# Fitting an antibody to the acidic loop of a clostridial acyl carrier protein

The most distinctive residue of this site was a loop glutamate that met both chains of the starting antibody Fv. It belonged to the target, an acyl carrier protein from Clostridia. The structures and binding effects described here, however plausible, were computed and never measured.

Target sequence: MFEKIAKIIAEQLEIDDLSNIKPETSIMNDLEADSLDAVEIVMAIEDEFGIEISDEDAEQFKNIGDIARYVESRQA

Starting design: VH: QVQLVQSGAEVKKPGSSVKVSCKASGYTFSYYVMNWVRQAPGQGLEWMGRVIVLFDLTDYAEKFKKRVTITADKSTSTAYMELSSLRSEDTAVYYCARLASRRDENSYWGQGTLVTVSS VL: EIVLTQSPDFQSVTPKEKVTITCSANSAISYVYWYQQKPDQSPKLWVHGTTNLASGVPSRFSGSGSGTDFTLTINSLEAEDAATYYCHHREGDTWTFGGGTKVEIK

Numbering runs sequentially along each chain, with no antibody scheme. Residues marked heavy or light are the binder's, and the rest are the target's.

That glutamate, E14, shared its loop with I15, D16 and D17. Nearby helical segments presented K7, E11 and the hydrophobic L18. Each trial started from the best design so far, the incumbent, and was judged against it.

## The heavy loops along K7 and E14

Trial 1 paired heavy D59W with heavy S101M, and predicted affinity fell sharply. Heavy D59, in CDR-H2, had formed a salt bridge with K7, while heavy S101, in CDR-H3, had grazed E14 and D16. The variant could not be placed reliably on the target, so lost charge pairing and added bulk were only possible explanations.

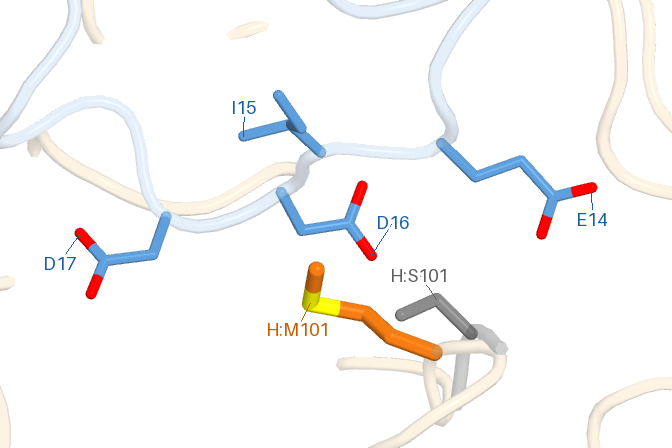
Heavy S101M, overlaid on the earlier pose, with the old side chain gray, the new one orange and target E14 to D17 blue. Here and below, any dashes link polar atoms that lie close in one sampled model; only those that persist from model to model count as bonds in the text.

Trial 2, heavy L57M: predicted binding improved over the incumbent. The CDR-H2 leucine had rested against K7 alone, whereas methionine reached E3, K4 and K7. Its longer, flexible chain probably suited the nonpolar stems of these charged helix residues. The change was carried forward.

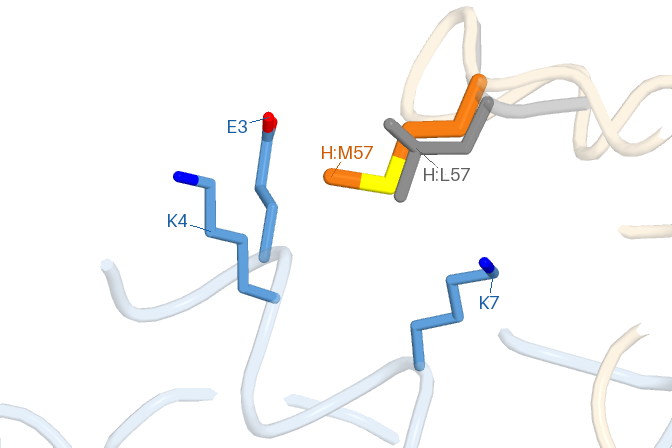
Heavy L57M beside target E3, K4 and K7.

If I had to sum up the prediction for trial 3, heavy S101R, it would be "far worse". In the incumbent, the serine had hydrogen-bonded to the backbone of E14, and with arginine no dependable complex emerged. A positive charge might seem natural beside an acidic loop, but this spot apparently needed something small.

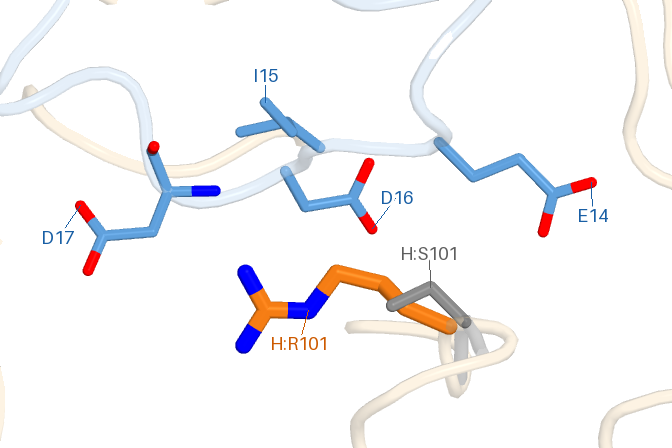
Heavy S101R beside target E14, I15, D16 and D17.

The verdict on trial 4, heavy Y31L with light D93Y, was reduced predicted affinity. In CDR-H1, leucine kept the tyrosine's backbone hydrogen bond to L18 and its contact with S19. In CDR-L3, light Y93 lay against K7 and E11, replacing a salt bridge to K7. Elsewhere, heavy R102 gained a salt bridge to D37 and heavy S101 packed against E14, while heavy F55 left F2. Losing the K7 pairing may have mattered, but neither change was tested alone.

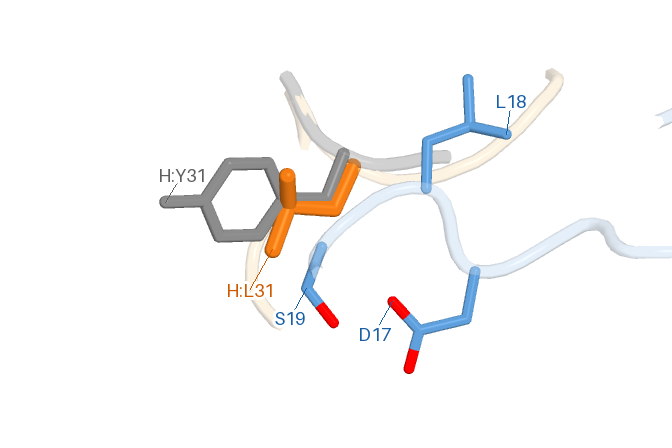
Heavy Y31L with target D17, L18 and S19.

With heavy R50S and heavy R103M introduced in trial 5, computed affinity dropped steeply. Heavy R50, in CDR-H2, had paired with E11 while sitting near the like-charged K7. Heavy R103, in CDR-H3, had hydrogen-bonded to the L13 backbone and leaned on L13 and I15. Methionine cannot donate that side-chain bond, though without a trustworthy model of the variant the blame stayed unassigned.

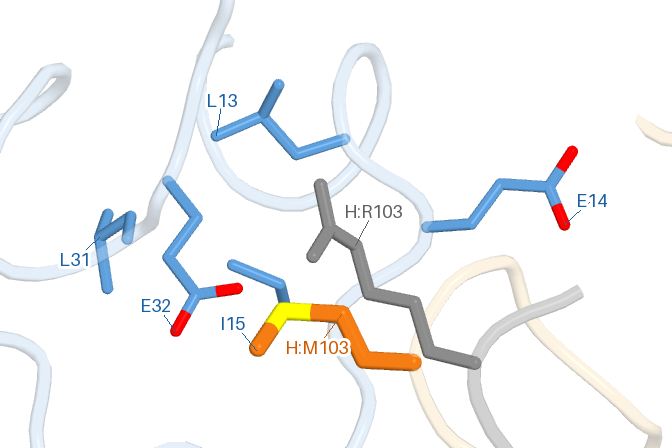
Heavy R103M, overlaid on the earlier pose, near target L13, I15 and L31.

Trial 6, heavy F55H with light D93V: modelled binding deteriorated badly, and the binder's position became uncertain. Heavy F55, in CDR-H2, had covered F2, E3, A6 and L18, a patch that probably suited the more polar histidine less well. Valine also removed the charge that light D93 had offered K7, so either change could have been responsible.

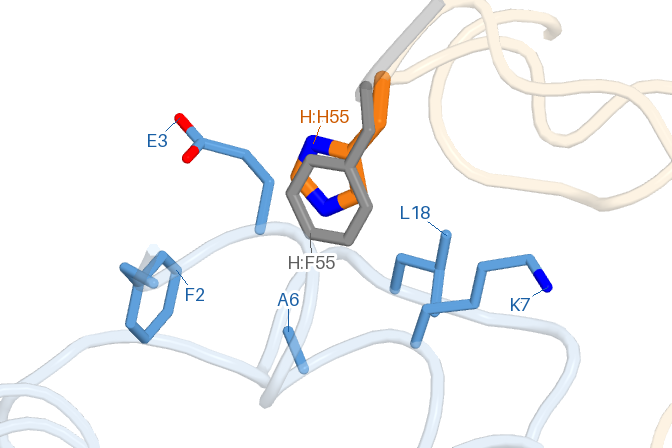
Heavy F55H among target F2, E3, A6, K7 and L18.

## Where both chains met the acidic loop

In two words, the prediction for trial 7, light Y33K with light R90N, was "much worse". Light Y33, in CDR-L1, had hydrogen-bonded to E14, and light R90, in CDR-L3, had formed salt bridges with both E14 and D16. No reliable bound structure came out. A lysine on the neighbouring loop apparently could not stand in for that arrangement.

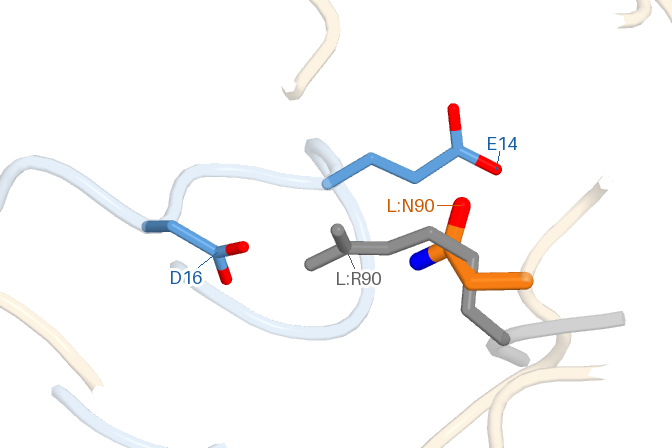
Light R90N facing target E14 and D16.

Trial 8, heavy L99R with heavy R103F, went down as strongly affinity-reducing in the prediction. Heavy L99, in CDR-H3, had only brushed D16, and phenylalanine could not reproduce the hydrogen bond from heavy R103 to the L13 backbone. Crowding or the missing bond could have explained it, but the modelled complex was too uncertain to say.

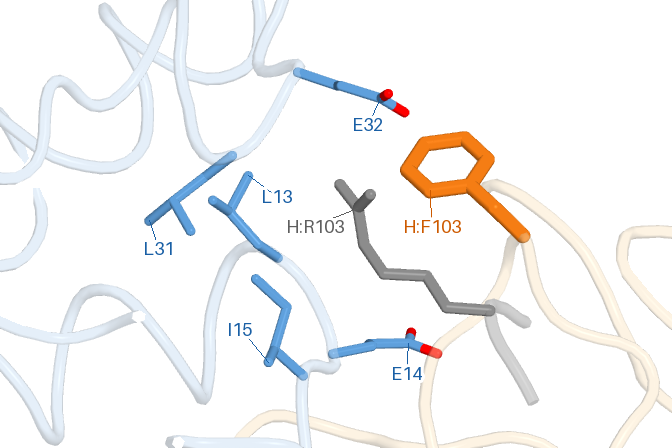
Heavy R103F near target L13, I15, L31 and E32.

With heavy R50T and light G92R introduced in trial 9, predicted affinity rose. Threonine gave up the E11 salt bridge and made no lasting contact, but also removed a positive charge from beside K7. Light G92 had scarcely reached E11, whereas the new CDR-L3 arginine packed and hydrogen-bonded with Q12, made a backbone hydrogen bond to E14 and paired with E40.

The surrounding network shifted too. Heavy R102 and light Y33 lost hydrogen bonds to E14, light Y31 gained one, and heavy S101 bonded to D16. Positive charge was plausibly better placed at the new site, although the credit belonged to the pair. Both changes joined the incumbent.

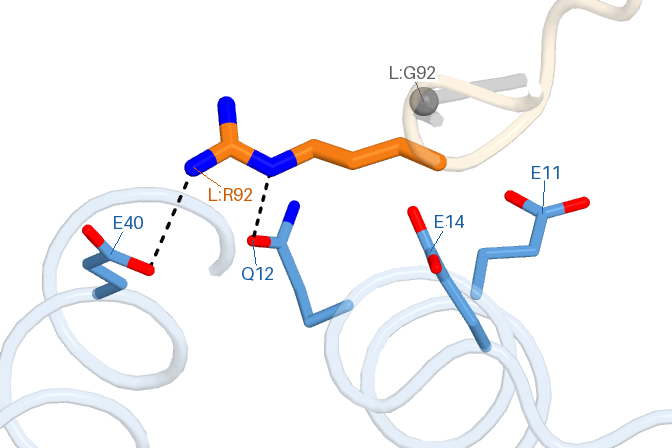
Light G92R, with the old binder overlaid on the new pose, near target E11, Q12, E14 and E40.

Trial 10, light E91P: computed binding weakened relative to the incumbent. The CDR-L3 glutamate had sat close to the like-charged E14, and proline made no stable contact. Heavy S101 switched its hydrogen bond from D16 to the E14 backbone, heavy R102 traded an E14 salt bridge for packing and a backbone bond, and light R92 lost its backbone bond to E14. Proline's constraint on the loop may have cost more than relieving the repulsion gained.

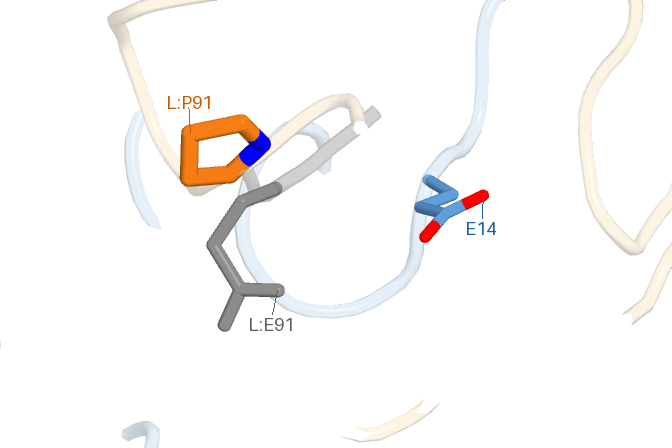
Light E91P beside target E14.

## The helix face at K7 and E11

Summed up briefly, trial 11, heavy M57K with heavy S101N, was predicted to be far worse. Methionine had lain across E3, K4 and K7, and serine had hydrogen-bonded to D16. The variant found no convincing placement. Lysine may have been repelled by the two target lysines, or asparagine may have been too large for the serine's spot.

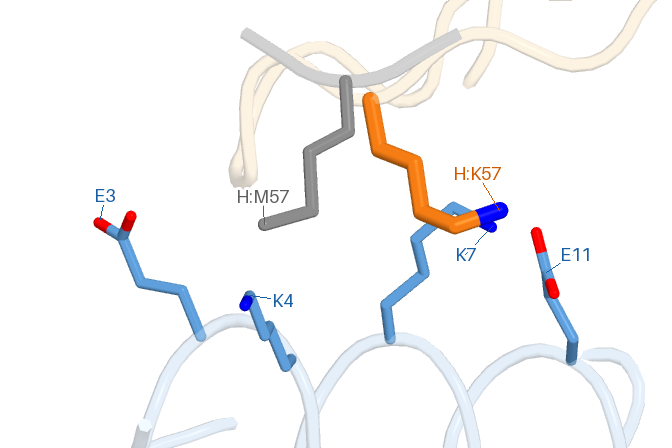
Heavy M57K, overlaid on the earlier pose, with target E3, K4, K7 and E11.

The verdict on trial 12, heavy D59I with light D93R, was a large loss of predicted affinity. Both aspartates had been near the like-charged E11. Now isoleucine packed against E11 and arginine formed a salt bridge with it. However, K7 lost its partner, heavy D59, and acquired a positive neighbour in light R93. The heavy S101 bond to D16 and the heavy R102 bridge to E14 also disappeared. Satisfying E11 at the expense of K7 looked like a poor trade.

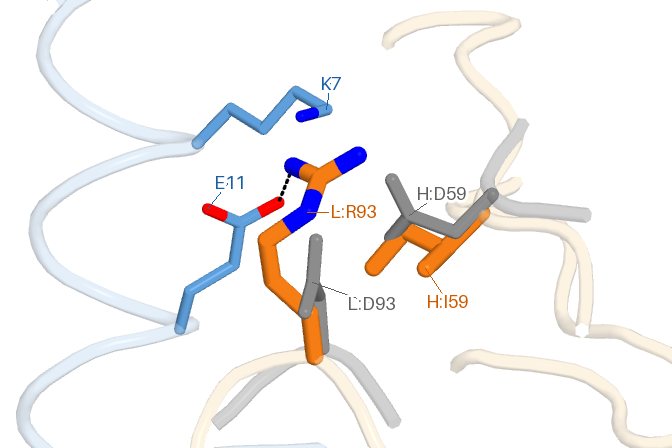
Light D93R and heavy D59I around target K7 and E11.

With heavy S30D and heavy I52F introduced in trial 13, modelled affinity rose. Heavy position 30, in CDR-H1, made no persistent contact before or after. In CDR-H2, isoleucine had only skimmed K7, E11 and L18, while phenylalanine packed against all three. Heavy V33 gained contact with L18, and heavy S101 and heavy R102 regained hydrogen bonds to E14.

In exchange, heavy F55 left F2, heavy S101 released D16 and light R92 lost its hydrogen bond to Q12. The ring filling a gap was the likeliest explanation for the gain, though an indirect contribution from the aspartate could not be excluded. Both changes were kept.

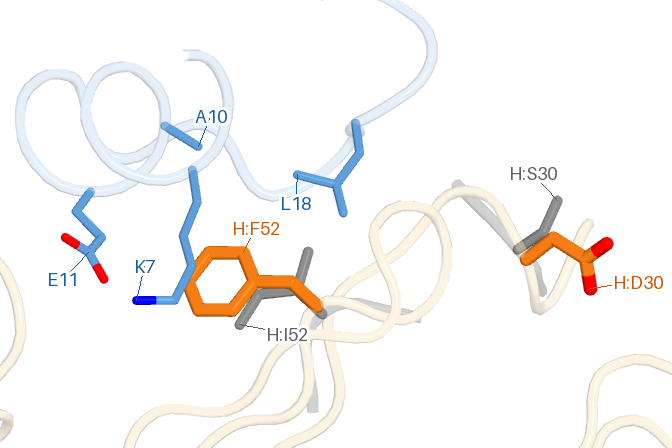
Heavy I52F and heavy S30D, with target K7, A10, E11 and L18.

Trial 14, heavy T50R with heavy V53I: predicted binding declined. The restored arginine recovered its E11 salt bridge, and isoleucine, like the CDR-H2 valine before it, hardly met L18. Meanwhile light Y31 lost its hydrogen bond and packing with E14. That loss may have outweighed the salt bridge, but the contacts did not show which change caused it.

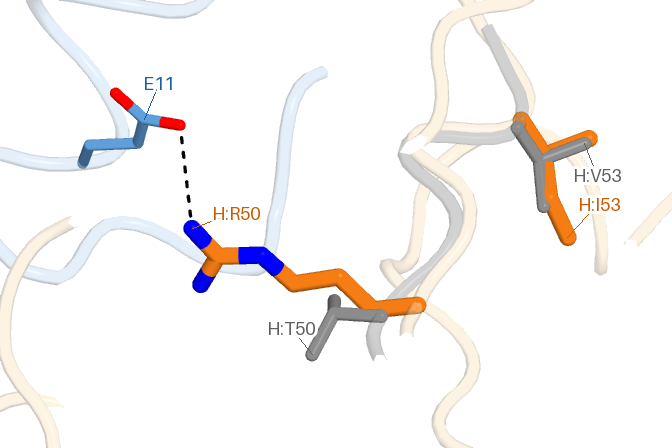
Heavy T50R and heavy V53I, with target E11.

## CDR-H1 and the light chain along E14 to S19

My short summary of the prediction for trial 15, heavy Y31R with light D93H, would be "far worse". Arginine retained the backbone bond to L18 and the packing with S19, and added a salt bridge to D17 and a hydrogen bond to S19. Light D93 had only grazed E11, and histidine grazed K7 and E11. These seemingly favorable contacts did not explain the result.

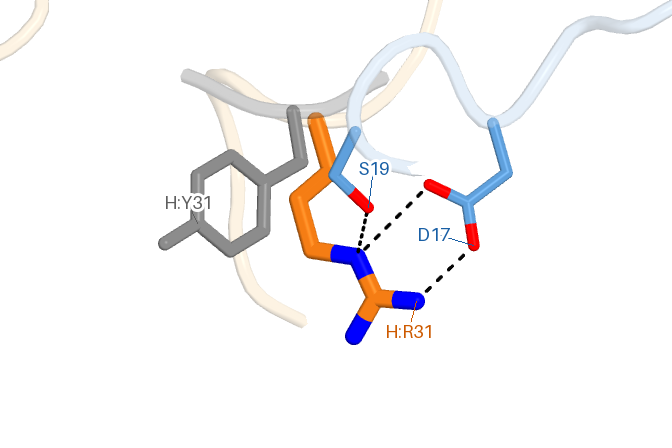
Heavy Y31R beside target D17 and S19.

Trial 16, heavy Y31D with heavy V33L, went down as roughly affinity-neutral in the prediction. Aspartate preserved the L18 backbone bond and S19 contact, though it sat near the like-charged D17. Leucine, like valine, bonded backbone to backbone with D16 and packed against D16 and L18. Light Y31 lost hold of E14, and heavy D104 came near D16. The preserved CDR-H1 contacts probably made the pair tolerable, but the incumbent stayed.

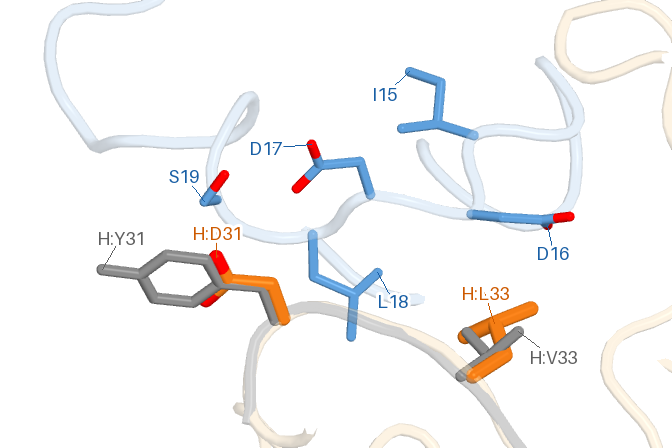
Heavy Y31D and heavy V33L along target I15 to S19.

With heavy Y31D and heavy V33N introduced in trial 17, predicted affinity fell a long way. The aspartate behaved as before. Asparagine kept the backbone bond to D16 and added another hydrogen bond to it, but lost the packing against D16 and L18. Since only heavy position 33 differed from trial 16, the comparison suggested that nonpolar packing there was worth more than an extra hydrogen bond.

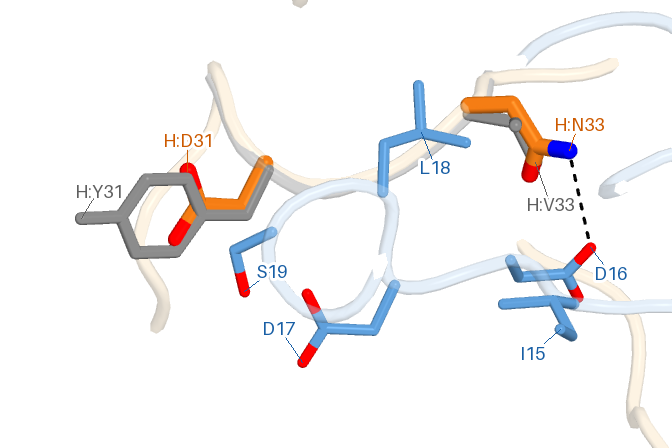
Heavy Y31D and heavy V33N along target I15 to S19.

Trial 18, light Y33I with light R90Y: computed binding deteriorated severely. Isoleucine lost the hydrogen bond that light Y33 made to E14 in this incumbent. Light Y90 still lay against E14 but could not replace the salt bridge to D16. Heavy S101 and heavy R102 also lost their bonds to E14, and heavy D104 approached the like-charged D16. As in trial 7, the two original light residues appeared important as a pair.

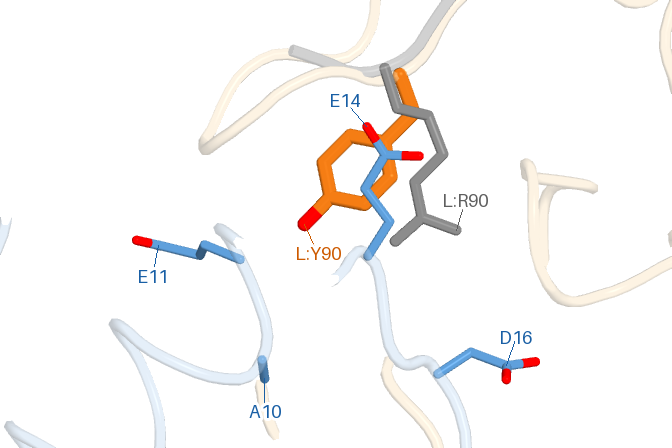
Light R90Y with target A10, E11, E14 and D16.

## The interface as a whole

The best design came from trial 13 and carried heavy S30D, heavy R50T, heavy I52F, heavy L57M and light G92R. It was predicted to bind far better than the start, with a confidently modelled interface.

Final design: VH: QVQLVQSGAEVKKPGSSVKVSCKASGYTFDYYVMNWVRQAPGQGLEWMGTVFVLFDMTDYAEKFKKRVTITADKSTSTAYMELSSLRSEDTAVYYCARLASRRDENSYWGQGTLVTVSS VL: EIVLTQSPDFQSVTPKEKVTITCSANSAISYVYWYQQKPDQSPKLWVHGTTNLASGVPSRFSGSGSGTDFTLTINSLEAEDAATYYCHHRERDTWTFGGGTKVEIK

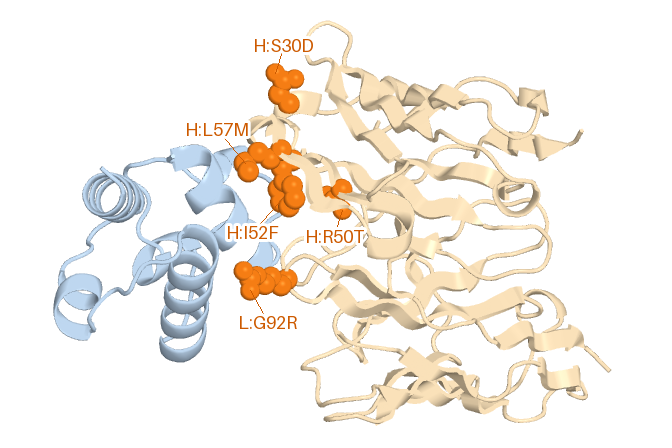
The final complex, with the target pale blue, the binder pale orange and side chains that differ from the start as orange spheres.

Over the helix face and L18, the predictions favored nonpolar coverage: phenylalanines at heavy 52 and 55, methionine at heavy 57, and valine or leucine at heavy 33. They also favored designs that kept heavy D59 paired with K7. Heavy 31 held its backbone bond to L18 with every side chain tried, and no variant there brought a gain.

Around the acidic loop, they favored a small serine at heavy 101, tyrosine at light 33 to bond with E14, arginine at light 90 to pair with D16, and arginine at heavy 103 to reach the L13 and L31 backbones. Threonine at heavy 50 was favored together with arginine at light 92, although that arginine ended up against A44, so its earlier E40 salt bridge should not be counted on.

Most of these preferences came from paired changes. The clearest things to avoid were arginine at heavy 101, proline at light 91 and asparagine at heavy 33. Acidic as this target was, the predictions favored close packing and well-placed polar partners over simply adding positive charge.